# Designing a minibinder against a strand edge of a DUF4304 protein

A phenylalanine on a β-strand is the most distinctive residue of this site on a bacterial DUF4304 domain-containing protein. The starting design, a 90-residue minibinder, pairs its first strand with that strand and brings a helix against the ring. Every structure and every change in binding described here is a computational prediction, unconfirmed by measurement.

Target sequence: MSYAVNTSVPVERSKAEIESLLMRYGAQEFFSGHRSGLAVVGFEMRNRRVQFVVPLPSRESEEFTHTGVRGLRRDTTSAFRAWERACRQRWRALALVIKAKLEAVERGITEFDSEFLAHFVLPNGSTIGQVMKPKMDRLCATGDLPPLLPGE

Starting binder: MEVFELTVRGPISNGDYRTFRIRMEIEDDGDNLRVAIYILDDDDEFDDVDDEELAEFFLEQLEWFGLTDLDATVERRDGRRVVFLTRRRQ

Here is the predicted structure of the unmutated complex.
Amino acid sequence: MSYAVNTSVPVERSKAEIESLLMRYGAQEFFSGHRSGLAVVGFEMRNRRVQFVVPLPSRESEEFTHTGVRGLRRDTTSAFRAWERACRQRWRALALVIKAKLEAVERGITEFDSEFLAHFVLPNGSTIGQVMKPKMDRLCATGDLPPLLPGE
Amino acid sequence: MEVFELTVRGPISNGDYRTFRIRMEIEDDGDNLRVAIYILDDDDEFDDVDDEELAEFFLEQLEWFGLTDLDATVERRDGRRVVFLTRRRQ
Repeated sequence: MSYAVNTSVPVERSKAEIESLLMRYGAQEFFSGHRSGLAVVGFEMRNRRVQFVVPLPSRESEEFTHTGVRGLRRDTTSAFRAWERACRQRWRALALVIKAKLEAVERGITEFDSEFLAHFVLPNGSTIGQVMKPKMDRLCATGDLPPLLPGE
Repeated sequence: MEVFELTVRGPISNGDYRTFRIRMEIEDDGDNLRVAIYILDDDDEFDDVDDEELAEFFLEQLEWFGLTDLDATVERRDGRRVVFLTRRRQ
């Protein structure tokens, strides 16, 4: 993602691109939006529930409250605009990632289950990636895989 | 308390697909689960969706978040509907 390429693209346009892309590829059930500090996109496709959760930049981060070159304090309007631009870039990147994955599956470069595996939603609402992430060091070192969900 | 601002699309009864803009508040203290879903769109855009259909729609949508066994009620506030969902009591 290039900082200069999408600084003018509103978050709502990137959300709309994701929604349009999902419908083009046959997903009729989806959601998009945010919760505290996170962008979320979910959709159902090929009998799988898929969810992307991506961190958004903090409003209070020094990169927005101060200039990068001299470290001068920005006024509140300038700081908000800097933060808003960073959020737009994050949403644009997410849209491009989802598009690339769907195109790769369509072209047969990858398979749907393999390409989206980490993003599949389990019955408790967590993704496979969220459950597996803390287990990866052990799995890679020993081949041991503890149960995915409590009580398994 | 978790707060989501979402655009949600899915089927209502009889297979029609509808899109809602919502604010969703989730409060879980271990014994009690309470969810409030505030519909951000004007209510007149959804005159054809009755309260039961709306409640059922959001009951199904909460399964995405692992939230099941809820009872739902619909109230009206400031000309918009709010869906309140709570853990069923046995």

The phenylalanine is the target's F31, which meets the binder's V8, W64 and F65. Binder E5, T7 and R9 form backbone hydrogen bonds with target H34, S32 and F30, respectively. In each trial, a script edits the incumbent, the best binder so far, and the variant is compared with it.

## The paired strand and the neighbouring helix

Trial 1 changes T to W at position 7 and P to H at position 11. Binder T7 pairs with the backbone of target S32, and P11 rests on target E29. In the prediction, the edits seem to hurt binding. W7 keeps the backbone bond and lies against target E12 and K15, while H11 only grazes E29. A large aromatic ring may suit that charged surface poorly, although the weakened E29 contact could also be responsible.

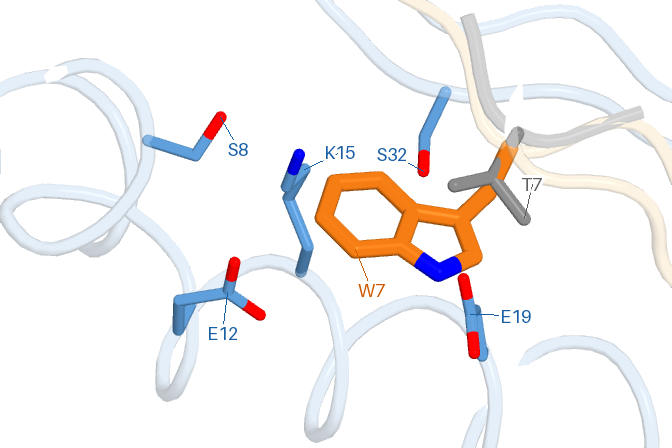
The T to W edit at position 7 near target E12, K15, E19 and S32, with the old side chain gray, the new one orange and target residues blue. Dashes in these pictures mark polar contacts in a single prediction; a bond that most other predictions lack is treated as absent in the text.

Trial 2 changes F to Y at position 4 and E to G at position 63. Binder F4 lies against target R35, and E63 forms a salt bridge with target R49. The computed verdict is stabilizing, and both edits enter the incumbent. Y4 still lies against R35. G63 all but loses contact with R49, but binder E60 takes over the salt bridge. Tyrosine's hydroxyl may suit an arginine neighbour, though neither edit can be credited alone.

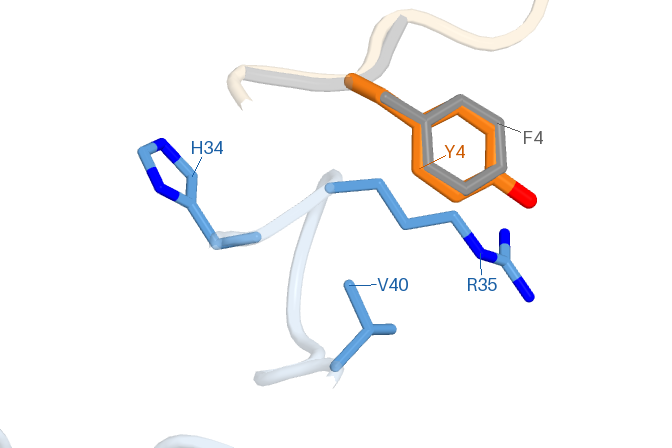
The F to Y edit at position 4, with target H34, R35 and V40.

Trial 3 changes T to I at position 7, on the residue paired with target S32, and G to R at position 10, where the glycine skims target E29. Introduce these and the result is a large decline in predicted binding. The variant has no reliable pose, so its contacts cannot be read. Isoleucine may be too nonpolar for the charges nearby, or the strand may need glycine's flexibility.

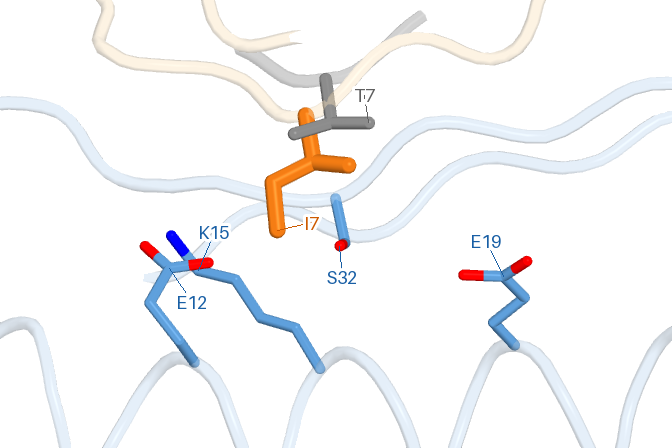
The T to I edit at position 7, with target E12, K15, E19 and S32.

Trial 4 changes E to N at position 60 and Q to N at position 61. Binder E60 holds the salt bridge to target R49, and Q61 lightly touches target E29. The pair appears to weaken modelled binding. Neither asparagine makes a lasting contact, and binder W64 loses its packing against target V121. The shorter, neutral side chains may leave the helix less well anchored.

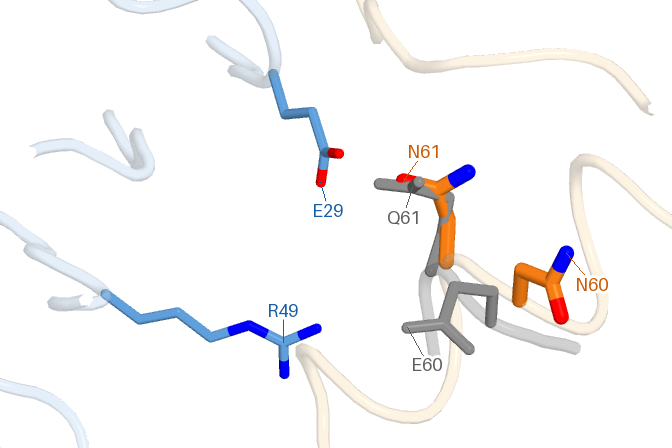
The E to N edit at position 60 and Q to N edit at position 61, with target E29 and R49.

## The surface around target F30 and F31

Trial 5 changes R to P at position 9 and E to R at position 60. Binder R9 packs against target F30 and hydrogen-bonds to the backbones of F30 and Q28, while E60 pairs with target R49. The predicted verdict is strongly destabilizing. P9 still touches F30 but loses the hydrogen bonds, and R60 bridges to target E29 instead of R49. Other contacts shift, including the loss of binder V8 from target F31. Proline has no amide hydrogen to donate, so disrupted strand pairing is a likely contributor.

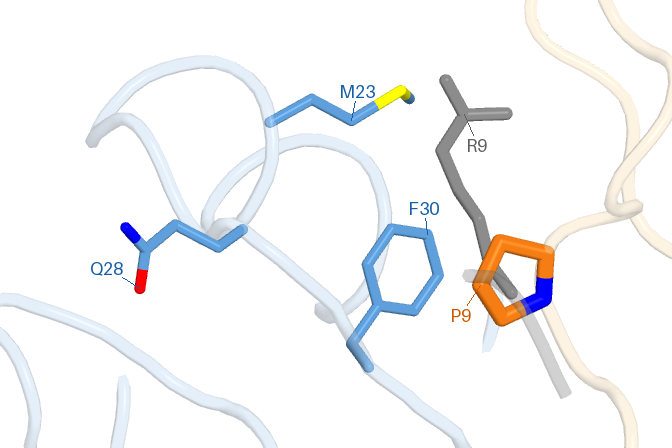
The R to P edit at position 9, with target M23, Q28 and F30.

Trial 6 changes T to D at position 7, R to Y at position 9 and W to Y at position 64. Binder T7 and R9 make the strand contacts already described, and W64 covers target F31, G42, F43, R49 and V121. Together they bring a predicted improvement in binding, and all are carried forward.

D7 keeps its backbone bond and forms a salt bridge with target K15, despite lying near the like charges of E12 and E19. Y9 retains the pairing and packing with target F30 but gives up Q28. Y64 keeps most of the tryptophan's packing and adds hydrogen bonds to target E29 and the backbones of F43 and E44. Elsewhere, binder Y4 gains target V40 and L6 gains F31, while binder P11 and Y17 lose their contacts. Better polar complementarity plausibly explains the gain, but the share of each edit is unknown.

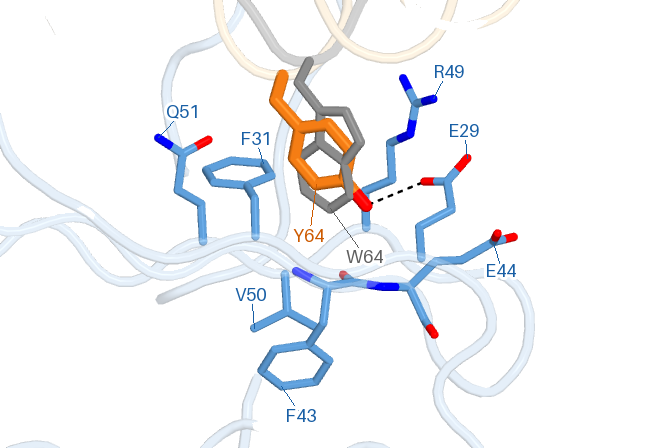
The W to Y edit at position 64, with target E29, F31, F43, E44 and R49.

Trial 7 changes V to I at position 49 and Q to R at position 61. Binder V49 lies in a loop without steady target contact, and Q61 brushes target E29 and F31. The edits seem not to matter for predicted binding, so the incumbent stays. I49 remains out of contact. R61 packs against E29 and forms a salt bridge with it, while the bridge from binder E60 to target R49 disappears. One ion pair may simply offset the other.

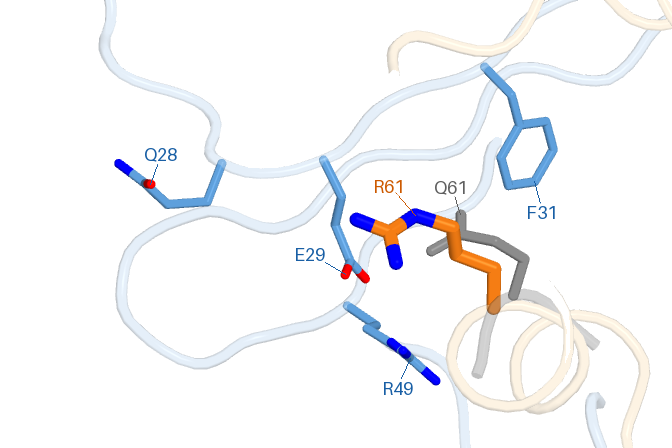
The Q to R edit at position 61, with target Q28, E29, F31 and R49.

## The binder's first strand and its flanks

Trial 8 changes E to Y at position 2 and R to Q at position 21. Binder E2 packs and forms a salt bridge with target R35. R21, on the second strand, bridges to target E12 near the like charge of K15. The calculation finds the pair strongly destabilizing for binding and yields no dependable pose. Each edit removes a charge that has an opposite partner on the target, so either loss could matter.

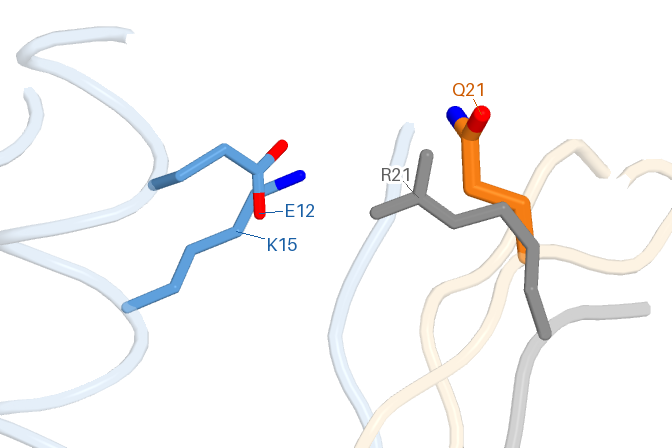
The R to Q edit at position 21, with target E12 and K15.

Trial 9 changes D to P at position 7 and V to A at position 8. Binder D7 engages target K15 and the S32 backbone, and V8 packs against target F31. Make these edits and predicted binding falls sharply, leaving the placement uncertain. Proline would be expected to interrupt the strand pairing and remove the salt bridge, while alanine offers F31 less nonpolar surface.

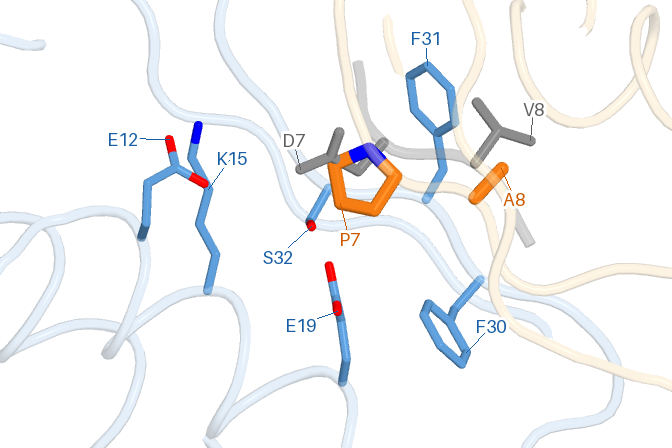
The D to P edit at position 7 and V to A edit at position 8, with target K15, F30, F31 and S32.

Trial 10 changes Y to G at position 4 and G to N at position 66. Binder Y4 hydrogen-bonds to target R35 and packs against R35 and V40. G66 just reaches the target loop of P123, N124 and G125. The edits seem to do great harm to computed binding, and no trustworthy pose emerges. Glycine removes the ring and may loosen the strand, while asparagine could crowd the target loop.

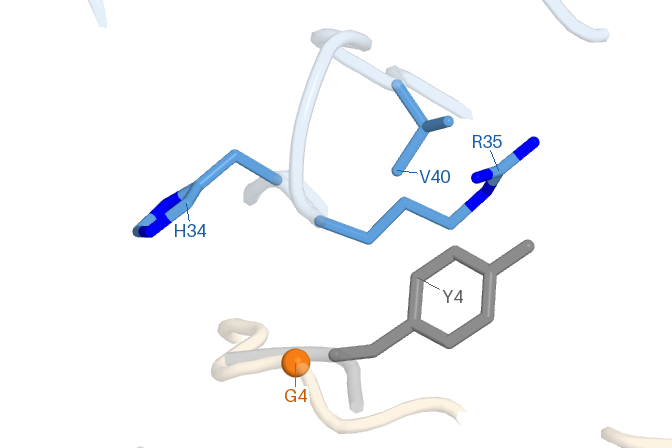
The Y to G edit at position 4, with the variant laid onto the incumbent's pose beside target H34, R35 and V40.

Trial 11 changes Y to R at position 9 and F to L at position 65. Binder Y9 pairs with and packs against target F30, and F65 packs against target F31. The modelled verdict is heavily destabilizing, with the binder's position unresolved. Both target phenylalanines lose an aromatic partner, which may explain the result. Arginine occupied position 9 in earlier incumbents, however, so it is not in itself incompatible with the site.

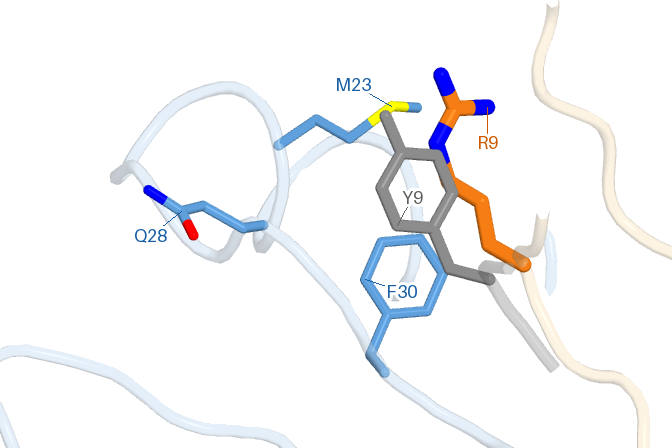
The Y to R edit at position 9, with target M23, Q28 and F30.

Trial 12 changes Y to E at position 4, V to Q at position 8 and Y to L at position 64. Binder Y4 covers target R35 and V40, V8 meets target F31, and Y64 supplies the helix's packing and hydrogen bonds around F31. What follows is a steep decline in predicted binding. The binder adopts a different pose, in which E4 has no stable contact and Q8 and L64 merely graze target Q89 and R90, respectively. Losing so much packing at once probably leaves too little to specify the original site.

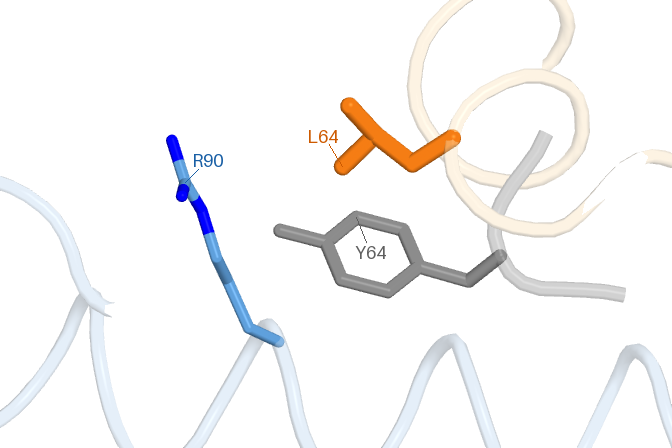
The Y to L edit at position 64, with the incumbent laid onto the variant's pose beside target R90.

## Contacts near target F30, E29 and R49

Trial 13 changes L to G at position 6, Y to F at position 9 and E to D at position 60. Binder L6 packs against target F31 and G33, and Y9 against F30. E60 lies near the like charge of target E29 and holds R49 through a salt bridge and a backbone hydrogen bond. Predicted binding appears to suffer greatly, and no pose is well supported. Removing the leucine side chain is the most drastic change, but the lost hydroxyl and shortened acid cannot be excluded as causes.

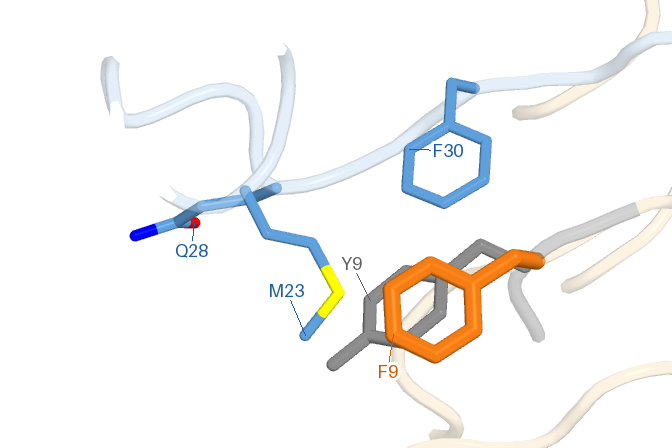
The Y to F edit at position 9, with target M23, Q28 and F30.

Trial 14 changes Y to R at position 9, against target F30, and E to H at position 60, against target R49. The computed verdict is markedly destabilizing. R9 keeps the F30 contacts and regains the bond to the target Q28 backbone, while H60 leaves R49 and hydrogen-bonds to target E29. Binder P11 and Y17 return to the interface, but R21 loses its bridge to target E12. Both variants that restore R9 fare much worse, which suggests a preference for tyrosine in this background, although each carries another edit.

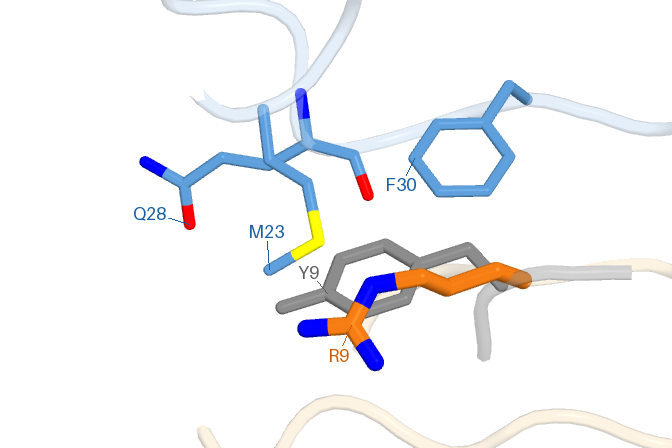
The Y to R edit at position 9, with target M23, Q28 and F30.

Trial 15 changes A to V at position 36 and Q to R at position 61. Binder A36, on the third strand, has no steady target contact, and Q61 brushes target E29 and F31. Introduce these and predicted binding improves, so both enter the incumbent. V36 makes no contact either. As in trial 7, R61 packs and bridges with E29 while binder E60 loses its salt bridge to target R49. The contacts do not explain why the outcomes differ, although valine's preference for strands might help the binder's own fold.

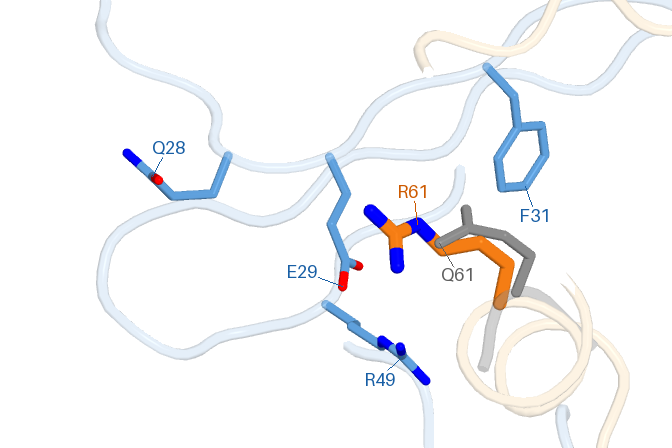
The Q to R edit at position 61, with target Q28, E29, F31 and R49.

## The assembled interface

The trial 15 variant is the best design overall, with a confidently modelled interface and far better predicted binding than the start. It carries Y4, D7, Y9, V36, R61, G63 and Y64.

Final binder: MEVYELDVYGPISNGDYRTFRIRMEIEDDGDNLRVVIYILDDDDEFDDVDDEELAEFFLERLGYFGLTDLDATVERRDGRRVVFLTRRRQ

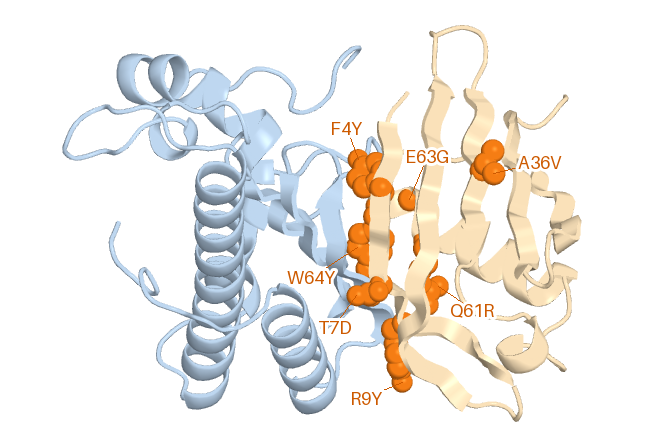
The final complex, with the target pale blue, the binder pale orange and side chains that differ from the start as orange spheres.

## What the target wants from a binder

The predictions favor an unbroken strand whose positions 5, 7 and 9 pair with target H34, S32 and F30. They favor nonpolar packing around target F31, supplied by binder L6, V8, Y64 and F65. Tyrosine suits position 64, where it combines packing with hydrogen bonds. It is also favored at position 4, against target R35 and V40, and at position 9, against target M23 and F30.

Around this core, the favored design matches charges: binder E2 with target R35, D7 with K15, R21 with E12 and R61 with E29. Every variant that replaces binder E60 fares worse, although the best design keeps only its backbone hydrogen bond to target R49 and does without the salt bridge.

The predictions disfavor proline or new glycines in the paired strand, bulky nonpolar residues at position 7, smaller or more polar replacements for the aliphatic residues on F31, and removal of the aromatic rings or flanking charges. Because every trial combines edits, these preferences are better supported as a set than at any single position.